Fitting an antibody to the strand edge and helix of a STAS domain

An exposed β-strand edge beside a helix poses a twofold chemical problem. The strand offers backbone groups that need well-aligned hydrogen-bond partners, while the neighbouring surface mixes hydrophobic side chains with polar ones that are costly to strip of water. The target here, the sulfate transporter/anti-sigma-factor antagonist (STAS) from Rhodospirillales, presented such a site to an antibody Fv. All structures and binding outcomes described below were computed predictions, and none was measured experimentally.

Target sequence: MARAPTVVIGFTGAATIRQADDIARQLKQALESSDRIEVDCSGLTEVDVAFIQLILAACKSAEAAGKVLSLSAPAGGALLEILTICGAQDGSRAQFWLEGRTA

Starting design: VH: EVQLVQSGAEVKEPGSSVKVSCKASGGSFRIQGISWVRQAPGQGLEWMGVIVLKYDILNYAQKFQGRVTITADESTTTVYMELSSLRSDDTALYYCARAAHEGNVRIVLKEWFDPWGQGTLVTVSS VL: AIRMTQSPSSLSASVGDRVTITCRASQSVLLFLNWYQQKPGKAPKVLIYGASSLQSGVPSRFSGSGSGTDFTLTISRLQPEDFATYYCQQYFNYEPSFGGGTKVEIK

Computed backbone of the complex, before any changes:
């Protein structure tokens, strides 16, 4: 049985409100192009709450479309710092962020 | 800035193999997608395959499946394309090309090609 | 592979002319379509990515439009350096493919 290819969407450098429109557009394009999306946050050096909200919105869109979205690795570095400040690691999607589980 | 420098022209016998190198300088070798594209004399462009080391991606065009092998040597930042069982219609200019994206976000394999190598002419003659 | 059909295969035009080149995909590629320019003896050079986004350094007389299956490259005021062969390329799936090319020649 052939499996649909996983689309990887990667982030490097800054993922903040200044990049929000581009991030949203590319997340939408990734979701439109595959049933399986992997998010690679390993290159991030600067993150704000806007990024967190964009990823959570993408998780919700994936669920609504019956698609699978996951992190390539558990959150770390700048991403983990922002998640901690926002308390998001204690919320309903903590497993997604901290264990790399699917949305 | 990324540069791609390819090995020199080759003349090959039918039935043999050719291995073309593409040395990448600049950029991050492991995360770069490097594709191979060929162009027969007076003809259009034909994609052959791609390698991306970070994600263990190695995809070949259906036409070349079974005859093409793409490998990489991370220590020399060099990608290789080997085409076996050569025939006269494999005579072409072979390019390597890097996948490009804009900004801090990329969708891997959903990218354009920039830059290209200078091309390697492979001539298959009897 | 997704088949890409370019029209015309060649055209003759004068400096200053408006030139339109079309590309049709055998199935929807959404906005995942690039345009390249290739001059004799040179590697292709990307002009447009994502159907309509202009690559940095490319003159604004080049524009792209379309989505799904039908795409257009337009050169609004043809210049001497624009005589070349142009290729569309889809990158929707994991086997990208090119159109057959359109050669733009001086009239």
């Amino acid at each position: 049985m052939a499996r649909a290819p996983t689309v990887v969407i990667g982030f490097t450098g800054a993922a903040t409100i200044r990049q929000a429109d581009d991030i949203a557009r590319q997340l939408k394009q990734a979701l439109e192009s595959s049933d399986r999306i992997e998010v690679d946050c390993s290159g991030l050096t600067e993150v704000d709450v806007a990024f967190i909200q964009l990823i959570l919105a993408a998780c919700k869109s994936a669920e609504a479309a019956g698609k699978v979205l996951s992190l390539s690795a558990p959150a770390g570095g700048a991403l983990l710092e922002i998640l901690t400040i926002c308390g998001a690691q204690d919320g309903s999607r903590a497993q997604f962020w901290l264990e790399g589980r699917t949305a | 800035e990324v540069q791609l420098v390819q090995s020199g022209a080759e003349v090959k016998e039918p039935g043999s193999s050719v291995k073309v190198s593409c040395k990448a300088s600049g950029g991050s070798f492991r995360i770069q997608g490097i594709s191979w594209v060929r162009q027969a004399p007076g003809q259009g462009l034909e994609w052959m395959g791609v390698i991306v080391l970070k994600y263990d991606i190695l995809n070949y065009a259906q036409k070349f499946q079974g005859r093409v092998t793409i490998t990489a040597d991370e220590s020399t930042t060099t990608v290789y394309m080997e085409l076996s069982s050569l025939r006269s219609d494999d005579t072409a200019l072979y390019y390597c090309a890097r996948a490009a994206h804009e900004g801090n976000v990329r969708i891997v394999l959903k990218e354009w090609f920039d830059p290209w190598g200078q091309g390697t002419l492979v001539t298959v003659s009897s | 592979a997704i088949r890409m059909t370019q029209s015309p295969s060649s055209l003759s035009a004068s400096v200053g002319d408006r030139v339109t080149i079309t590309c049709r995909a055998s199935q929807s590629v959404l906005l995942f379509l690039n345009w390249y320019q290739q001059k004799p003896g040179k590697a292709p050079k990307v002009l447009i990515y994502g159907a309509s986004s202009l690559q940095s350094g490319v003159p604004s007389r080049f524009s792209g439009s379309g989505s799904g299956t039908d795409f257009t490259l337009t050169i609004s005021r043809l210049q001497p350096e624009d005589f070349a062969t142009y290729y569309c390329q889809q990158y929707f799936n994991y086997e990208p493919s090119f159109g057959g090319g359109t050669k733009v020649e001086i009239k």

Residues were numbered sequentially along each chain, without an antibody numbering scheme. In the starting model, CDR-H3 ran along the strand, where heavy-chain Asn104, Arg106 and Val108 paired backbone to backbone with target Thr12, Gly10 and Val8. The intervening heavy-chain Val105 and Ile107 lay between strand and helix. In CDR-H2, heavy-chain Lys54 and Tyr55 met target Asp40, while light-chain aromatic residues rested against target Ser33 and Pro5. Each design was made from, and compared with, the best so far, termed the incumbent.

1. Heavy-chain Ala99Gly was predicted to be tolerated, without benefit, and the starting design remained the incumbent. The mutation removed a methyl group at the base of CDR-H3, where neither residue made lasting contact with the target.

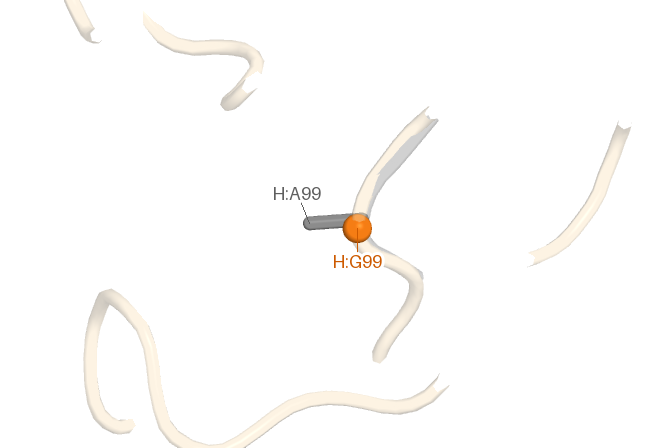
Heavy-chain Ala99Gly, with the old side chain in gray and the new in orange; target residues, blue in these close-ups, were here too distant to draw. The close-ups each come from a single predicted structure, whose polar contacts are dashed; the description keeps to bonds found in a majority of the models.

2. With heavy-chain Ile57Thr, the modelled interface deteriorated, and the mutation was dropped. This CDR-H2 position had no persistent target contact before or after. However, heavy-chain Val105 lost its packing against target Ile23 and its backbone hydrogen bond to target Gln26, and heavy-chain Ile107 left target Gln29. Although contacts formed elsewhere, the smaller, more polar threonine may have indirectly altered the seating of CDR-H3.

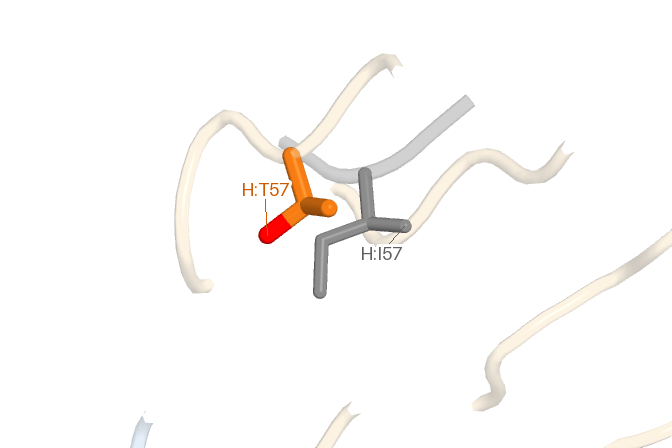
Heavy-chain Ile57Thr, with no target residue near enough to draw.

3. Heavy-chain Tyr55Leu/Asn104His was far less likely to bind, by the model, and was discarded. The tyrosine had lain against target Val8 and Asp40 and hydrogen-bonded to the latter, while the asparagine side chain had bonded to the backbone of target Ala14. The mutant could not be placed reliably on the target, so its contacts were unknown and neither mutation could be blamed alone.

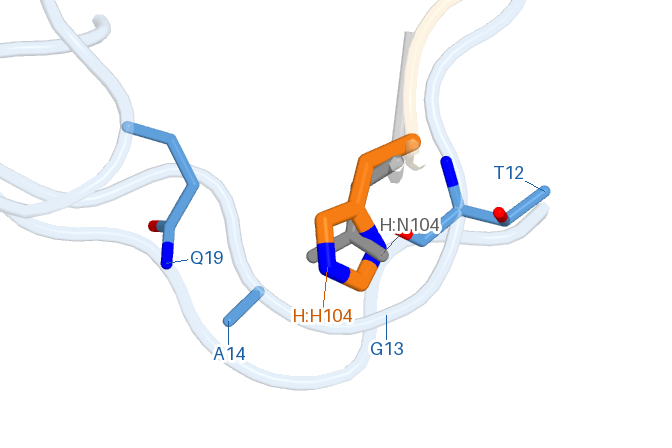
Heavy-chain Asn104His with target Thr12, Gly13, Ala14 and Gln19.

4. Light-chain Leu31Ile/Tyr94Asp was predicted to bind more tightly and became the incumbent. In CDR-L1, the isoleucine grazed target Gln29, whereas the leucine had made no regular contact. In CDR-L3, the aspartate gave up the tyrosine's packing against target Pro5. These small peripheral changes did not readily explain the gain or reveal which mutation supplied it.

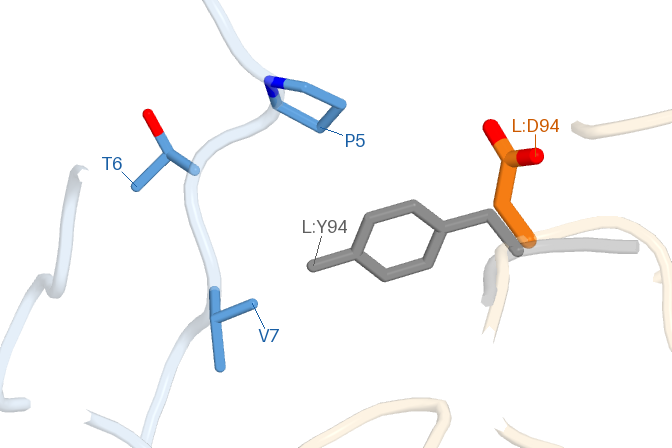
Light-chain Tyr94Asp beside target Pro5, Thr6 and Val7.

5. Heavy-chain Asn104Leu was predicted to be damaging and was not kept. Leucine preserved the backbone pairing with target Thr12 and reached target Gln19, but lacked the amide that had hydrogen-bonded to the backbone of target Ala14. The adjacent heavy-chain Val105 and Arg106 also lost packing against target Ile9 and Gly10, respectively. The asparagine therefore seemed to help position this stretch of the loop in a way that hydrophobic contact could not replace.

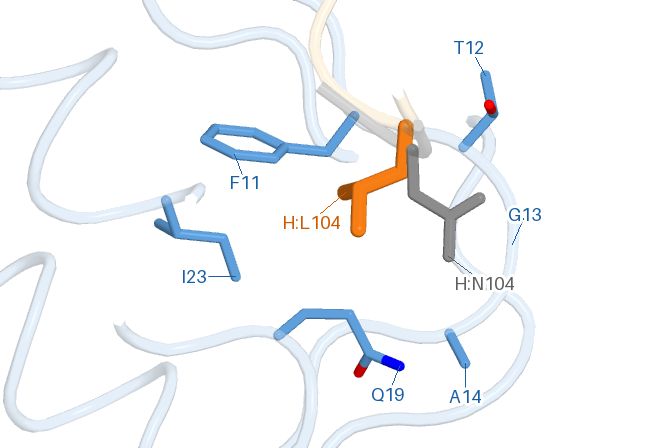
Heavy-chain Asn104Leu among target residues including Thr12, Ala14 and Gln19.

6. The modelled interface deteriorated sharply with heavy-chain Tyr55Gln, leaving the incumbent in place. Where tyrosine had packed against target Val8 and Asp40 and hydrogen-bonded to Asp40, glutamine only brushed them. Heavy-chain Lys110 also lost contact with target Ser33. Since glutamine can itself donate hydrogen bonds, the tyrosine's value probably lay in a rigid ring that both covered the valine and held a hydroxyl within reach of the carboxylate.

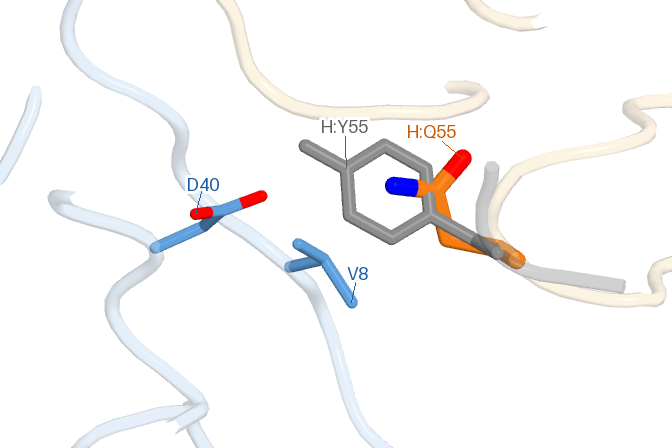
Heavy-chain Tyr55Gln with target Val8 and Asp40.

7. Heavy-chain Lys54Arg left predicted binding essentially unchanged and was not adopted. Arginine reproduced both the salt bridge to target Asp40 and the hydrogen bond to target Ser42, so its broader guanidinium group apparently offered nothing beyond the lysine's amine.

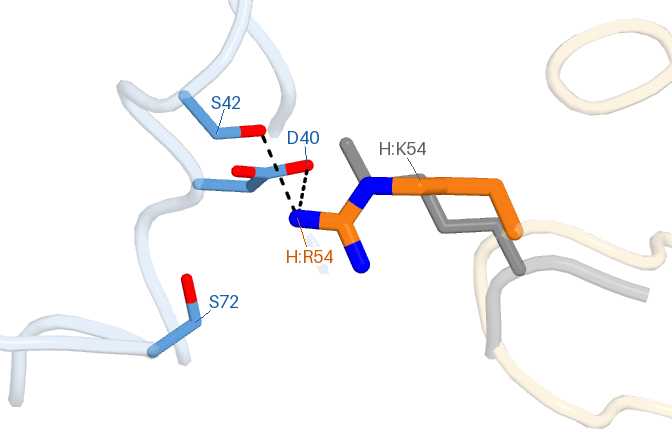
Heavy-chain Lys54Arg near target Asp40, Ser42 and Ser72.

8. Heavy-chain Arg106Ser/Ile107Leu was predicted to bind more weakly and was set aside. Serine retained the backbone hydrogen bond with target Gly10 but lost the arginine's packing there, while leucine met the same target residues as isoleucine: Ile9, Gln29 and Ala30. Heavy-chain Glu102 also came close to the like-charged target Asp22. Uncovering the glycine, charge repulsion or the leucine's different branching could each have contributed.

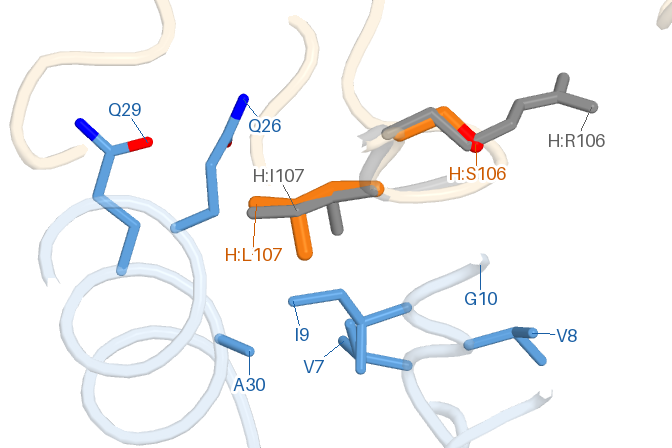
Heavy-chain Arg106Ser/Ile107Leu with target residues including Ile9, Gly10, Gln29 and Ala30.

9. Heavy-chain Ala99Gly, now made alongside light-chain Ile31 and Asp94, was predicted to be advantageous and entered the incumbent. As in design 1, neither residue engaged the target consistently, so contacts did not explain the result. Glycine may have allowed a small adjustment at the loop base that was useful only with the altered light chain.

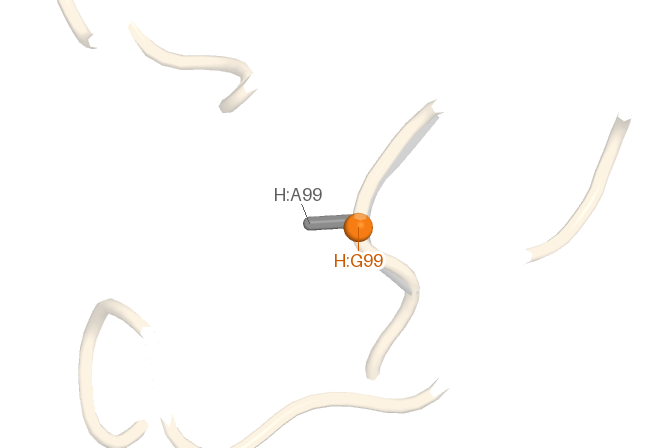
Heavy-chain Ala99Gly, with no target residue close enough to appear.

10. Heavy-chain Val105Tyr made the antibody much less likely to bind, by the model, and was rejected. Valine had sat among target Ile9, Phe11, Ile23 and Gln26. Tyrosine extended to target Gln19 and Asp22 and hydrogen-bonded to the backbone of target Ala14, but lost Ile9, while heavy-chain Ile107 parted from target Gln26. The ring was probably too large for this hydrophobic recess, and its wider contacts did not compensate.

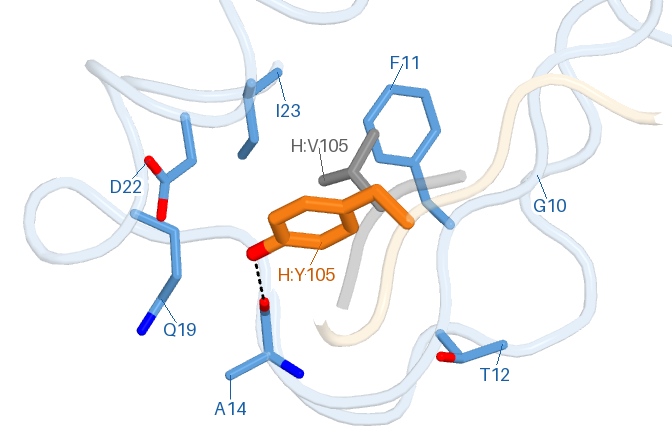
Heavy-chain Val105Tyr amid target residues including Phe11, Ala14, Gln19, Asp22 and Ile23.

11. Light-chain Phe32Leu/Asp94Tyr was predicted to be strongly damaging, and the incumbent stood. Leucine packed against target Gln29, where phenylalanine had only skimmed Gln29 and Ser33, and the restored tyrosine regained its packing with target Pro5. Heavy-chain Val105 lost its backbone hydrogen bond to target Gln26, but the contacts scarcely accounted for so large a decline. Together with design 4, this hinted at a preference for aspartate at light-chain position 94, although neither design isolated it.

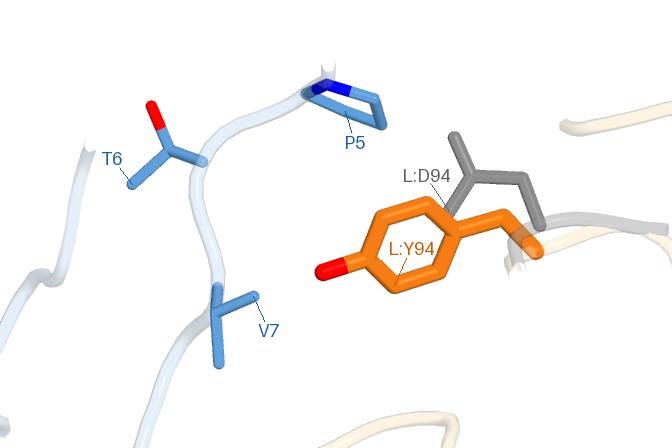
Light-chain Asp94Tyr beside target Pro5, Thr6 and Val7.

12. Heavy-chain Asn104Gln/Val105Gln was predicted to bind far more weakly and was not carried forward. The original pair had gripped target Thr12 and Ala14 and filled the recess by target Phe11 and Ile23, whereas the mutant yielded no trustworthy arrangement of the complex. Lengthening the amide side chain may have spoiled its geometry, and a polar group in the valine's place would be costly to bury, but these effects could not be separated.

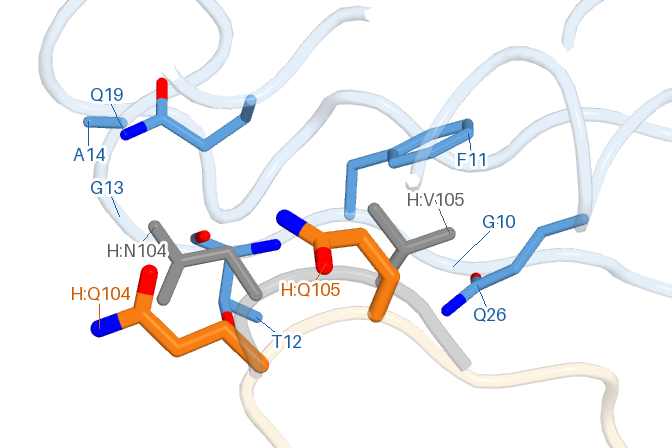
Heavy-chain Asn104Gln/Val105Gln with target residues including Phe11, Thr12, Ala14 and Gln26.

13. With heavy-chain Lys54Tyr/light-chain Tyr91Thr, the modelled interface improved, and both mutations passed into the incumbent. The new tyrosine kept a hydrogen bond to target Ser42 but surrendered the salt bridge to target Asp40. Light-chain position 91 had no sustained target contact in either form, although light-chain Ile31 now settled against target Gln29. The backbone hydrogen bond between heavy-chain Val105 and target Gln26 disappeared. Neither that bond nor the salt bridge thus seemed essential, but the gain could not be assigned to one mutation.

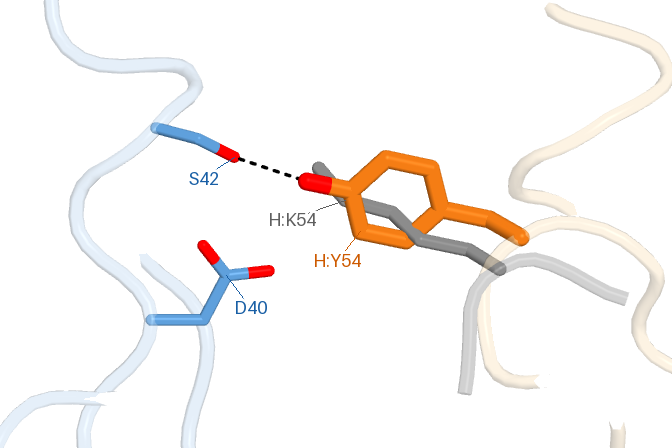
Heavy-chain Lys54Tyr with target Asp40 and Ser42.

14. Heavy-chain Ile107Tyr/light-chain Leu30Phe was predicted to be severely damaging and was discarded. The isoleucine had fitted between target Ile9 on the strand and Gln26, Gln29 and Ala30 on the helix, while the leucine had leaned on target Glu32 and Ser33. No dependable binding geometry emerged for the mutant. Crowding by either aromatic ring was a plausible cause, recalling design 10.

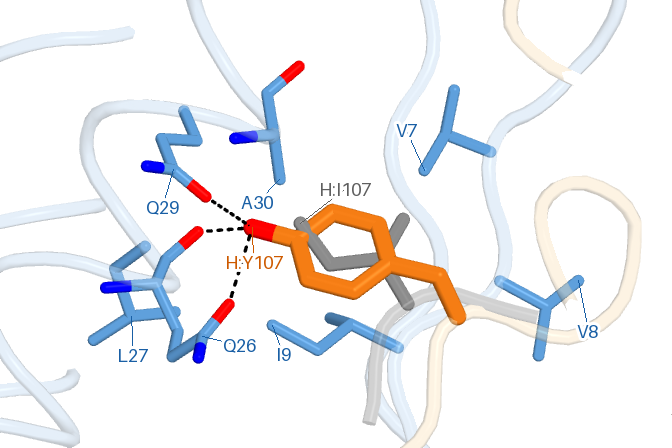
Heavy-chain Ile107Tyr among target residues including Ile9, Gln26, Gln29 and Ala30.

15. Heavy-chain Val105Ile/Arg106Ile was less likely to bind, by the model, and did not displace the incumbent. Heavy-chain Ile105 kept the valine's partners and added target Asp22, while Ile106 retained backbone pairing with target Gly10 but no longer packed against it. Heavy-chain Asn104 lost its bond to target Ala14, and heavy-chain Ile107 left target Gln29. The loop may have shifted unfavourably, despite gains that included a salt bridge between heavy-chain Glu102 and target Arg25.

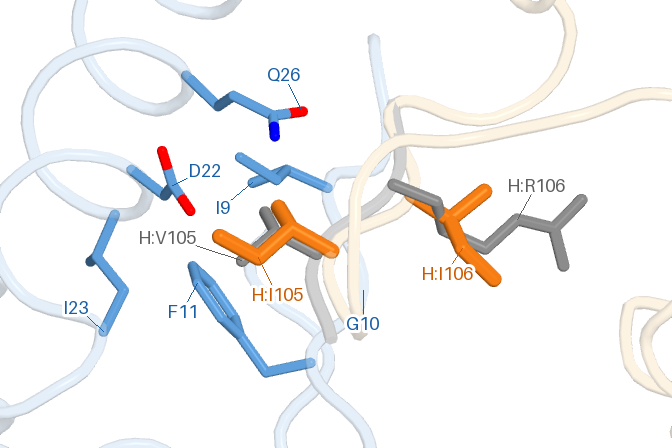
Heavy-chain Val105Ile/Arg106Ile with target Ile9, Gly10, Phe11, Asp22, Ile23 and Gln26.

Design 13 was the best overall and was far more likely to bind than the starting antibody, by the model, with a confidently predicted interface. It carried heavy-chain Lys54Tyr/Ala99Gly and light-chain Leu31Ile/Tyr91Thr/Tyr94Asp.

Final design: VH: EVQLVQSGAEVKEPGSSVKVSCKASGGSFRIQGISWVRQAPGQGLEWMGVIVLYYDILNYAQKFQGRVTITADESTTTVYMELSSLRSDDTALYYCARGAHEGNVRIVLKEWFDPWGQGTLVTVSS VL: AIRMTQSPSSLSASVGDRVTITCRASQSVLIFLNWYQQKPGKAPKVLIYGASSLQSGVPSRFSGSGSGTDFTLTISRLQPEDFATYYCQQTFNDEPSFGGGTKVEIK

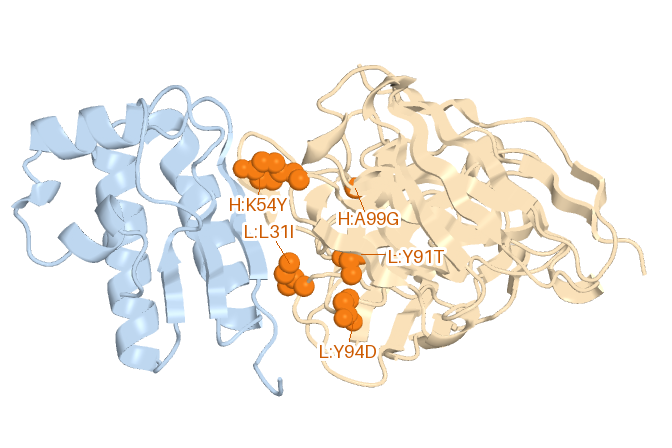
The whole final complex, with the target in pale blue, the antibody in pale orange and the side chains that differ from the start as orange spheres.

Against this target, the predictions favoured a CDR-H3 that paired with the strand edge through the backbone of heavy-chain positions 104, 106 and 108, and placed compact, branched hydrophobic residues, Val105 and Ile107, between strand and helix. Single mutations supported heavy-chain Val105 for the recess, Asn104 as a short amide reaching target Ala14, and Tyr55 as an aromatic hydrogen-bond donor over target Val8 and Asp40. Support for heavy-chain Ile107, and for the long Arg106 side chain covering target Gly10, came only from paired mutations. Heavy-chain position 54 accepted lysine, arginine or, with an accompanying light-chain change, tyrosine, each bonding to target Ser42.

The predicted gains arose around this core, and left aliphatic light-chain Leu30 and Ile31 against the helix. The predictions disfavoured aromatic bulk in the recess, loss of the heavy-chain Asn104 amide or Tyr55 ring and, less certainly, a polar replacement for heavy-chain Val105. Touching more of the target did not make up for disturbing these features.